The binder covers a long, exposed loop of the bacterial structural protein P5, together with the face of a neighbouring helix rich in lysine and arginine. The loop offers backbone groups for hydrogen bonding and a tryptophan for nonpolar contact, while the helix offers positive charge.

Target sequence: MIDRNNPPRGVRNNNPGNLRHGSPWEGLAAAQTDSAFCTFVRDEDGLRALAKVLLKYERDGLNTVRGILNKYAPDTENDTEGYIAHVAARIGVAPGAPISVKDNLEPLMRAIVDHENGRGWADHYAPATYAAAIRRAKGMA

Starting design, a 64-residue minibinder: DDDDLFADKDEQDILYEVLQELEKQGFDLNKIINVLIKVFKKYKKQGKITFDFILEVAKELLKK

The predicted pose of the binder on its target:
Amino acid sequence: MIDRNNPPRGVRNNNPGNLRHGSPWEGLAAAQTDSAFCTFVRDEDGLRALAKVLLKYERDGLNTVRGILNKYAPDTENDTEGYIAHVAARIGVAPGAPISVKDNLEPLMRAIVDHENGRGWADHYAPATYAAAIRRAKGMA
Amino acid sequence: DDDDLFADKDEQDILYEVLQELEKQGFDLNKIINVLIKVFKKYKKQGKITFDFILEVAKELLKK
Repeated sequence: MIDRNNPPRGVRNNNPGNLRHGSPWEGLAAAQTDSAFCTFVRDEDGLRALAKVLLKYERDGLNTVRGILNKYAPDTENDTEGYIAHVAARIGVAPGAPISVKDNLEPLMRAIVDHENGRGWADHYAPATYAAAIRRAKGMA
Repeated sequence: DDDDLFADKDEQDILYEVLQELEKQGFDLNKIINVLIKVFKKYKKQGKITFDFILEVAKELLKK
């Protein structure tokens, strides 16, 4: 149950993956006010950047639910293990089984959004917004 | 489309530590960010953060 009147930092920044400064991401706001995380003009821009990170992991040879989620959100607490189990079950694979990242971007992105912003915040964004971000990240626009 | 060179979380965290130190030294946030992006575009073919990258960031910030 999310409070849309009190969004977390990543949602306020249109950066639900909490990506940091340095990369010249398409859609970065002209003025940045958060020293820790990028601010994007639109939510679709921030989701696109998140998808691009996951696609880069695949190009670099990281293609398991466990590997990807541990890389993106390394955590000594048991929070990340819950997201690993949930995504692996949703896709229908073992957590360590190789997957097509490009064909499973949305469930991976949703897990990261929930991890970074709090449970339920993945649903803040419409399915169409995820789809548009993914198309752009794949270069299909 | 090559805007994802430093997409790796470990690389992002290194850049954040550099940014924090530069802010502590009194540099403007948006100037730091613009310099990081400028130097990133210049060094993107290297594929990782090096001491030369960090030194070039400092050099760019100190230009008059």

At the start, the binder's acidic N-terminal loop lies over target Trp25 and forms salt bridges with target Arg48, Lys52 and Arg59. Binder helices 1 and 2 meet the target's long loop, mainly from Arg20 to Pro24 and from Ala31 to Ala36. Every structure and outcome here reflects how a computational model sees the interface, and none was measured in a lab.

## Mutant 1: Q20K

Q20K is predicted to strengthen binding over the starting design, and this mutant becomes the running best. Neither glutamine nor lysine at this helix 1 position keeps a lasting contact with the target, so the contacts do not explain the gain.

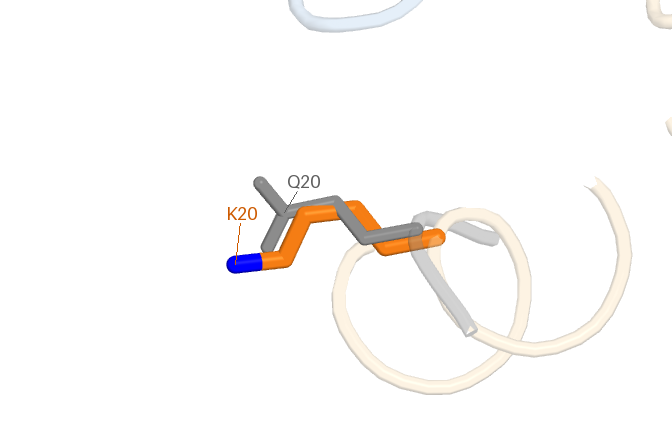
Q20K, with the old side chain in gray and the new one in orange; target residues, blue in close-ups, are too distant to appear here. Here and below, any dashes link polar atoms that lie close in one sampled model; the text counts only contacts that most of the models share.

## Mutant 2: K9I/I33Q

K9I/I33Q greatly weakens predicted binding and is dropped. On helix 1, Ile9 meets target Pro74, where the lysine made only glancing contacts nearby. On helix 2, Gln33 stays against target His21 and Gln32 and adds a hydrogen bond to the histidine. Elsewhere, binder Asp3 loses its hydrogen bond to the backbone of target Glu26 and sits near that residue's like charge. The cost cannot be assigned to either substitution alone.

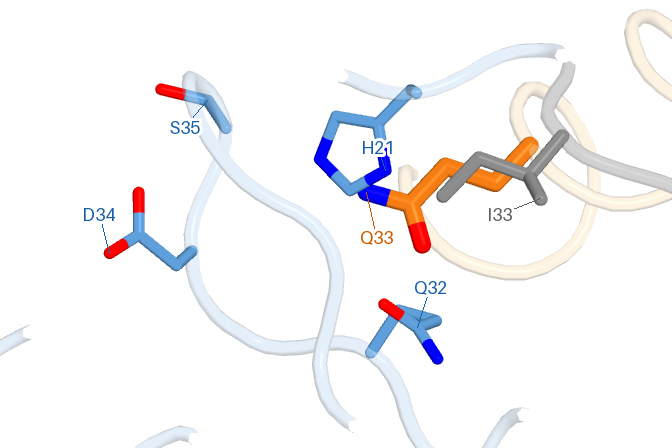
I33Q beside target His21, Gln32, Asp34 and Ser35.

## Mutant 3: L15F

With L15F, binding is predicted to weaken, so leucine stays. On helix 1, Leu15 rests against target Gly22, and the larger ring also reaches His21. The binder shifts, and its Asp3 loses contacts with target Pro24, Trp25 and Glu26 while its Asp2 picks up Trp25 and Arg48. The extra bulk may push the binder into a poorer fit.

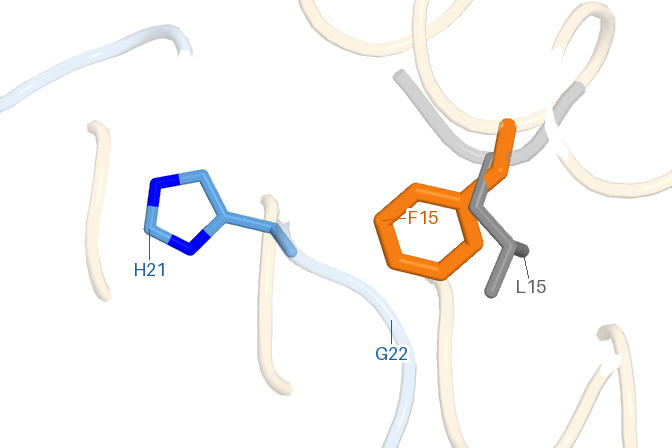
L15F with target His21 and Gly22.

## Mutant 4: F40N

F40N is predicted to strengthen binding greatly and is carried forward. On helix 2, Phe40 leaned on target Pro24, whereas Asn40 hydrogen bonds to the backbone of target Gly22. Glycine leaves its backbone accessible, and a short amide plausibly suits that spot better than a ring. The binder's loop also adjusts: Phe6 gains contact with target Ser23 and Pro24, and Asp4 trades its salt bridge with target Arg59 for a backbone hydrogen bond.

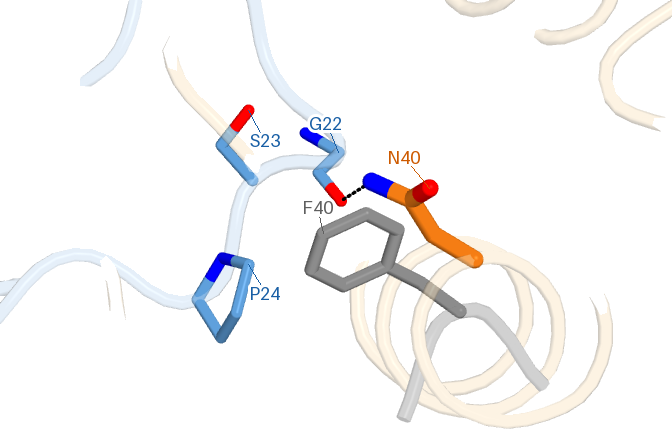
F40N next to target Gly22, Ser23 and Pro24.

## Mutant 5: L19I/Q46K/V57K

Together, L19I/Q46K/V57K weaken predicted binding, and the running best stands. Ile19 on helix 1 keeps leucine's contact with target His21 and adds Ser35. Positions 46 and 57, on helices 2 and 3, have no stable target contact before or after. The binder moves, and its Asp3 loses bonds to target Glu26 and Arg48. Extra lysines could be unfavorable near a basic surface, but their effect is not isolated.

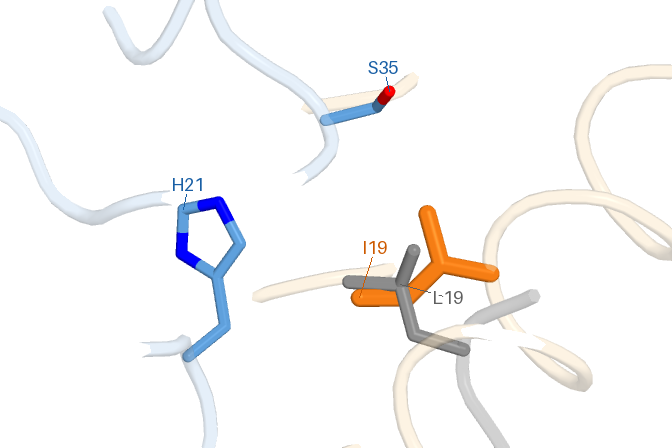
L19I with target His21 and Ser35.

## Mutant 6: A7P/L19I/N30S

A7P/L19I/N30S is predicted to strengthen binding, and all three substitutions are kept. In the binder's loop, Ala7 lay against target Trp25, Lys52 and Lys56, while Pro7 only grazes His21 to Ser23. Ile19 again adds target Ser35, and Ser30 on helix 2 preserves asparagine's hydrogen bond to the target Gln32 backbone. In the shifted pose, binder Asp2 engages target Pro24, Trp25 and Glu26. Proline may stiffen the loop in a useful shape, though the credit belongs to the combination.

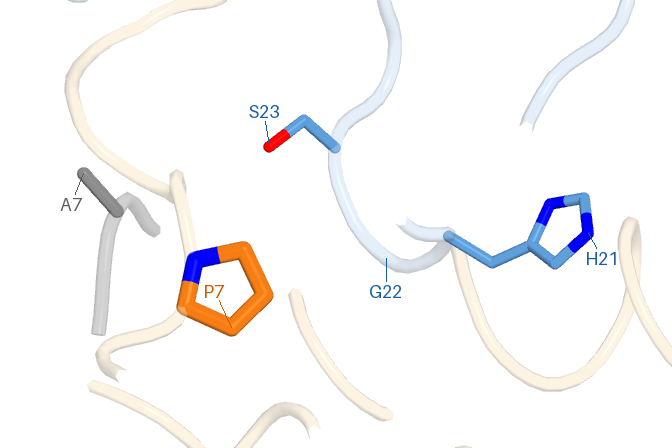
A7P near target His21, Gly22 and Ser23, with the old binder laid onto the new pose.

## Mutant 7: Q12E

Predicted binding weakens with Q12E, which is not kept. On helix 1, glutamate lies along target Arg20 as glutamine did and adds a salt bridge to it. However, binder Phe6 loses target Leu19, and binder Asn40 fits less closely against target Gly22. An exposed salt bridge may gain too little over hydration to offset such losses.

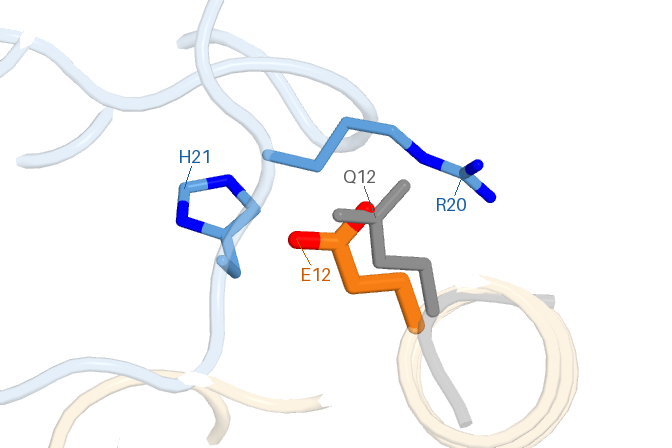
Q12E beside target Arg20 and His21.

## Mutant 8: L5M

L5M leaves predicted binding about the same, and the running best keeps leucine. Leu5 in the binder's loop rests on target Pro24, while methionine merely brushes Ser23. Binder Phe6 gains target Tyr57. The contact between position 5 and the proline therefore seems dispensable.

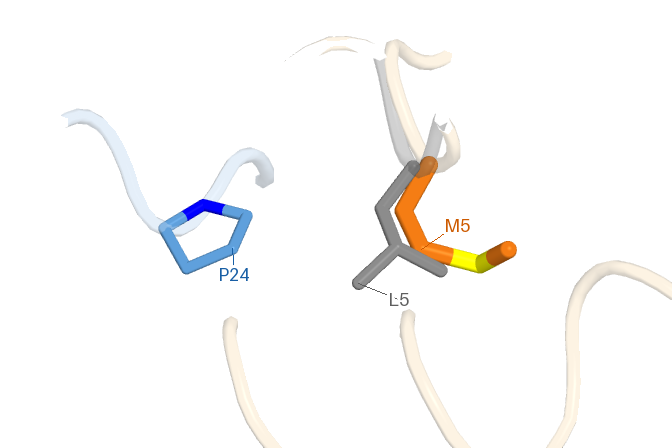
L5M with target Pro24.

## Mutant 9: N40Y

N40Y is predicted to weaken binding sharply, so asparagine stays. Tyrosine loses the hydrogen bond to the target Gly22 backbone and hardly contacts that residue. Binder Asp2 also lets go of target Trp25, Glu26 and Arg48. Both aromatic residues tried at position 40 fare far worse than asparagine, suggesting that this site needs a compact hydrogen-bonding group.

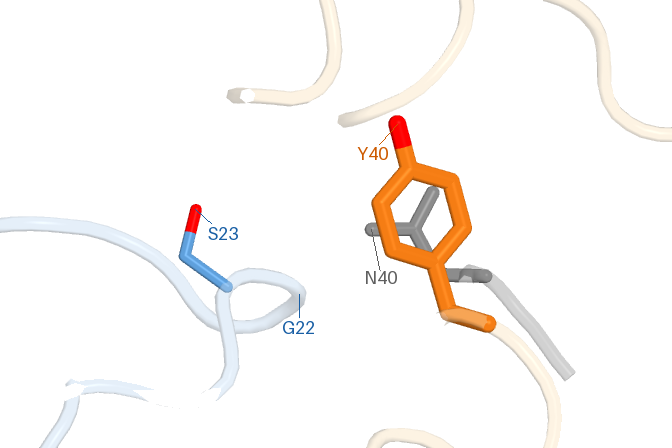
N40Y near target Gly22 and Ser23.

## Mutant 10: E23Q/I33T

E23Q/I33T makes little difference to predicted binding and is not adopted. Position 23 on helix 1 only skims target Ser35, whether charged or neutral. Thr33 retains isoleucine's contacts with target His21 and Gln32, perhaps because the two side chains share a compact, beta-branched shape.

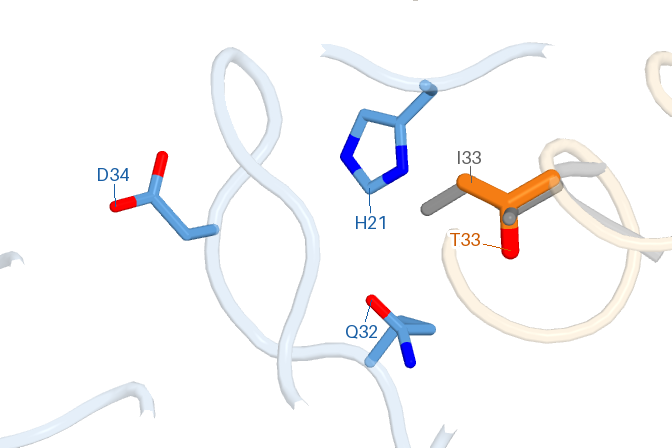
I33T with target His21, Gln32 and Asp34.

## Mutant 11: D4L/L29F

The pair D4L/L29F is predicted to weaken binding and is discarded. Position 4 stays at the fringe of the interface, but leucine removes a negative charge near target Lys56 and Arg59. On helix 2, Phe29 covers the same target stretch as leucine, Gln32 to Ser35, while binder Ile37 loses target Gly22. Either the lost charge or the added bulk could be responsible.

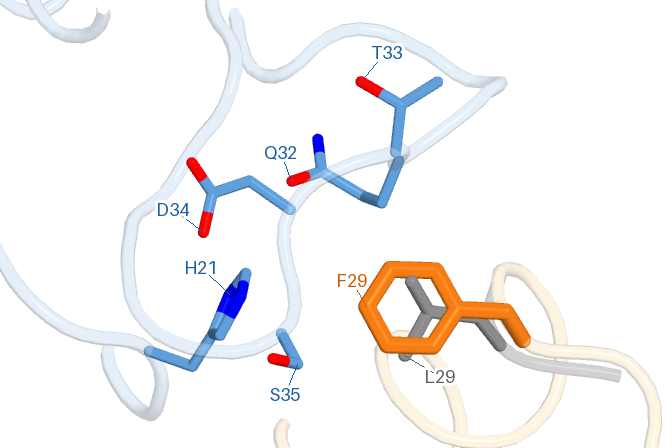
L29F alongside target His21 and Gln32 to Ser35.

## Mutant 12: I33H/N40Q

Binding is expected to weaken with I33H/N40Q, leaving the running best unchanged. His33 keeps isoleucine's contacts, hydrogen bonds to target His21 and reaches target Leu28. Gln40, one methylene longer than asparagine, loses the hydrogen bond to target Gly22. This fits a need for precise reach at position 40, although the histidine may share the blame.

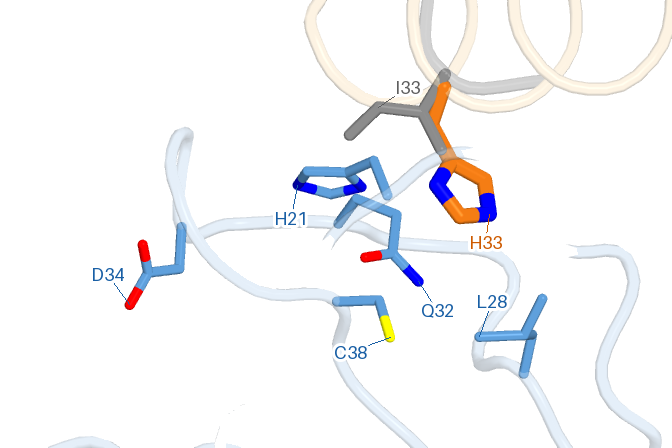
I33H among target His21, Leu28, Gln32, Asp34 and Cys38.

## Mutant 13: L5N/F6I

L5N/F6I strengthens predicted binding and becomes the running best. Asn5 gives up leucine's contact with target Pro24. Ile6 holds on to target Trp25, Val53 and Lys56, but lacks phenylalanine's contact with Leu19 and its backbone hydrogen bond to Ser23. Farther away, binder Ser30 adds a hydrogen bond to the backbone of target Ala30. A smaller residue at position 6 may let the binder settle better, but the two substitutions are not separated.

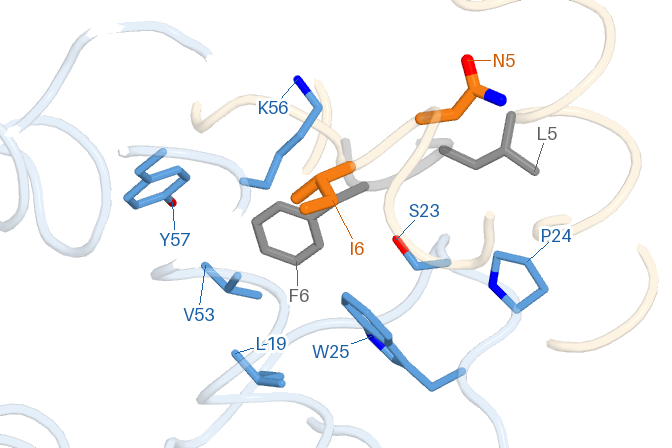
L5N/F6I with target residues including Pro24, Trp25, Val53 and Lys56.

## Mutant 14: Y16L

Predicted binding holds steady with Y16L, and tyrosine is retained. On helix 1, Tyr16 lies against target Ser35 and Ala36, whereas leucine reaches only Ala36. The ring and its hydroxyl appear to add little here.

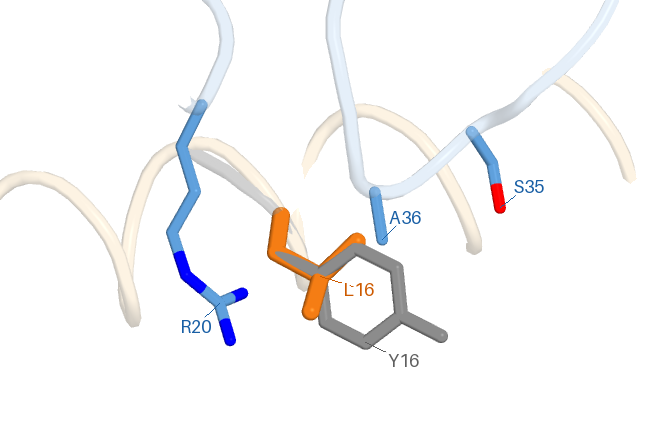
Y16L near target Arg20, Ser35 and Ala36.

## Mutant 15: I6F/I19Y/S30E

I6F/I19Y/S30E is predicted to weaken binding severely and is rejected. It enlarges three binder residues at once: Ile6 at the patch around target Trp25, Ile19 against target His21 and Ser35, and Ser30 at the backbone of target Ala30 and Gln32. The mutant cannot be placed reliably on the target, so its contacts are unknown and no single cause can be named.

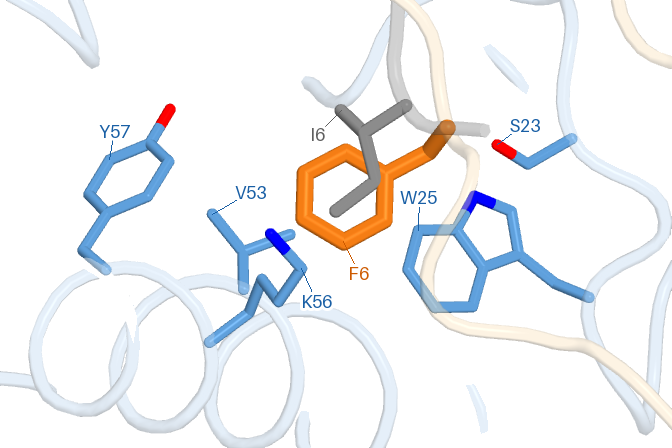
I6F with target Ser23, Trp25, Val53, Lys56 and Tyr57.

## Mutant 16: P7S/Q12E/S30V

P7S/Q12E/S30V gives much weaker predicted binding and is set aside. Ser7 keeps proline's contact with target Gly22 and adds hydrogen bonds to Ser23. Glu12 lies along target Arg20, this time without a salt bridge. Val30 touches target Ala31 and Gln32 but loses serine's hydrogen bonds to the backbone, and binder Ile6 slips off target Val53. The new bonds at position 7 evidently do not make up for the other changes.

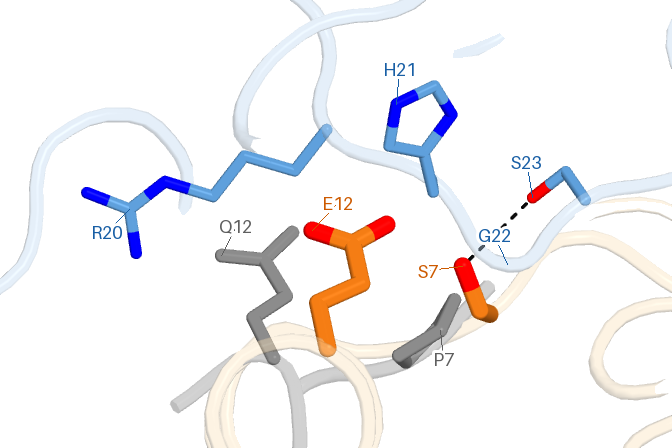
P7S and Q12E with target Arg20 to Ser23.

## Mutant 17: P7W/K9R/I33H

P7W/K9R/I33H is predicted to weaken binding greatly, and none of the three is kept. Trp7 adds hydrogen bonds to target Gly22 and Ser23. Arg9 keeps target Pro74 and bonds to the Tyr72 backbone, but brings its charge close to target Arg20. His33 bonds to target His21. Meanwhile binder Asp2, Asp3 and Ile6 lose target Pro24, Trp25 and Val53, respectively. Repulsion and a disturbed N-terminal loop may outweigh the added bonds.

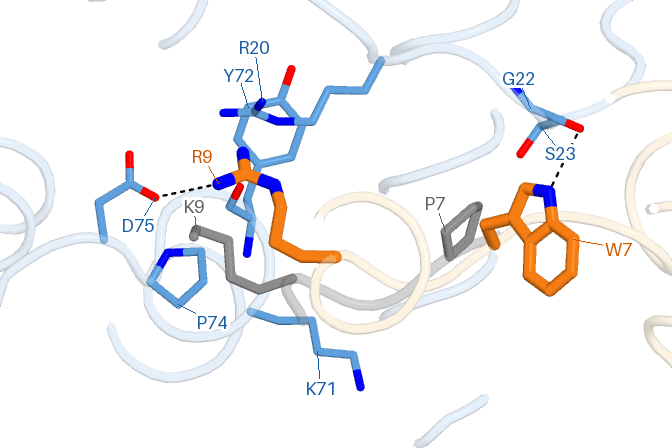
P7W and K9R with target residues including Arg20, Gly22, Ser23, Tyr72 and Pro74.

## Mutant 18: I6F/S30V

With I6F/S30V, predicted binding weakens steeply, so the running best holds. Phe6 meets the same target residues as isoleucine: Trp25, Val53 and Lys56. Val30, lacking a hydroxyl, replaces the hydrogen bonds to target Ala30 and Gln32 with a simple contact to Gln32, and binder Leu29 loses target Gln32 and Asp34. The contacts point toward position 30, though the ring at position 6 may also contribute.

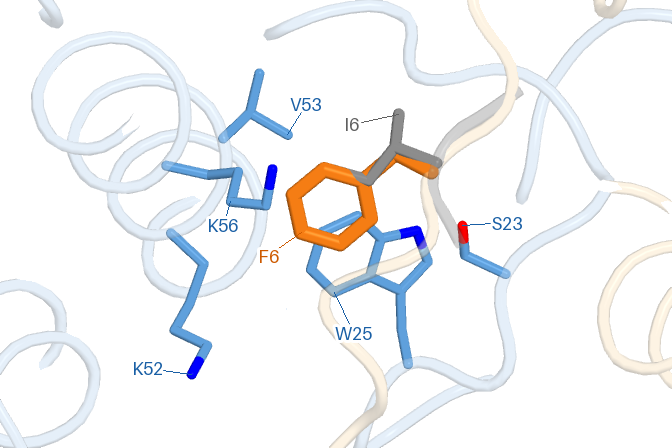
I6F beside target Ser23, Trp25, Lys52, Val53 and Lys56.

## Mutant 19: S30Y/I37D

S30Y/I37D is predicted to weaken binding and is not carried forward. Tyr30 loses serine's hydrogen bonds and only brushes target Ala30 and Gln32. On helix 2, Asp37 keeps isoleucine's contacts with target Gly22, Ser23 and Pro24 and adds a hydrogen bond to the Gly22 backbone. Binder Asp13 gains a salt bridge with target Arg20, but binder Lys9 also nears that positive charge. Losing the serine or partly burying a carboxylate could account for the result.

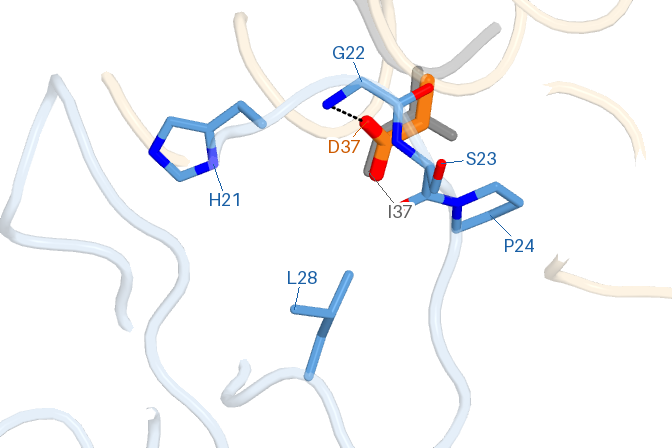
I37D with target His21 to Pro24 and Leu28.

## The best design

The best design overall is mutant 13, which carries L5N/F6I/A7P/L19I/Q20K/N30S/F40N. It is predicted to bind far more strongly than the starting design, and its interface is modelled with confidence.

Final sequence: DDDDNIPDKDEQDILYEVIKELEKQGFDLSKIINVLIKVNKKYKKQGKITFDFILEVAKELLKK

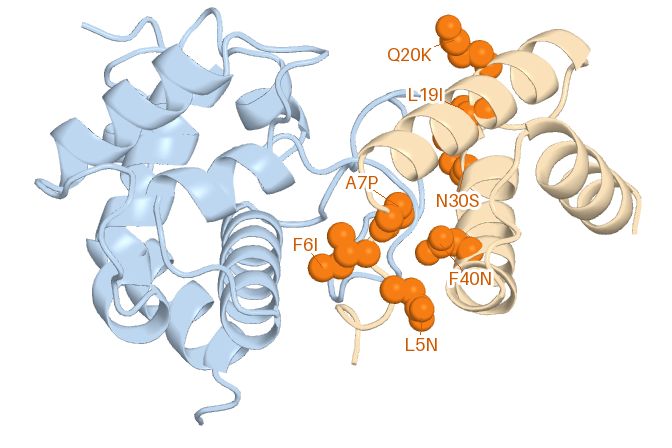
The whole final complex, with the target in pale blue, the binder in pale orange and side chains that differ from the start as orange spheres.

## What this target wants

The predictions favor short polar side chains where helix 2 meets the backbone of the target's loop. The clearest case is binder Asn40, bonded to target Gly22. Binder Ser30, bonded to target Ala30 and Gln32, looks similar: every mutant replacing it fares worse, though always alongside other substitutions.

Around these bonds, the favored design uses medium-sized aliphatic residues. Binder Ile19, Leu29, Ile33 and Ile37 cover target His21 to Pro24 and Gln32 to Ser35, and threonine appears tolerable at position 33. In the binder's loop, Ile6, followed by Pro7, sits on target Trp25, Val53 and Lys56, while Asp2 and Asp3 supply negative charge for target Arg48, Lys52 and Arg59.

The predictions disfavor aromatic rings at binder positions 15 and 40, and glutamate in place of binder Gln12. They also caution against judging a substitution by the bond it adds, since several mutants that gain a hydrogen bond or salt bridge lose contacts in the N-terminal loop and are expected to bind more weakly.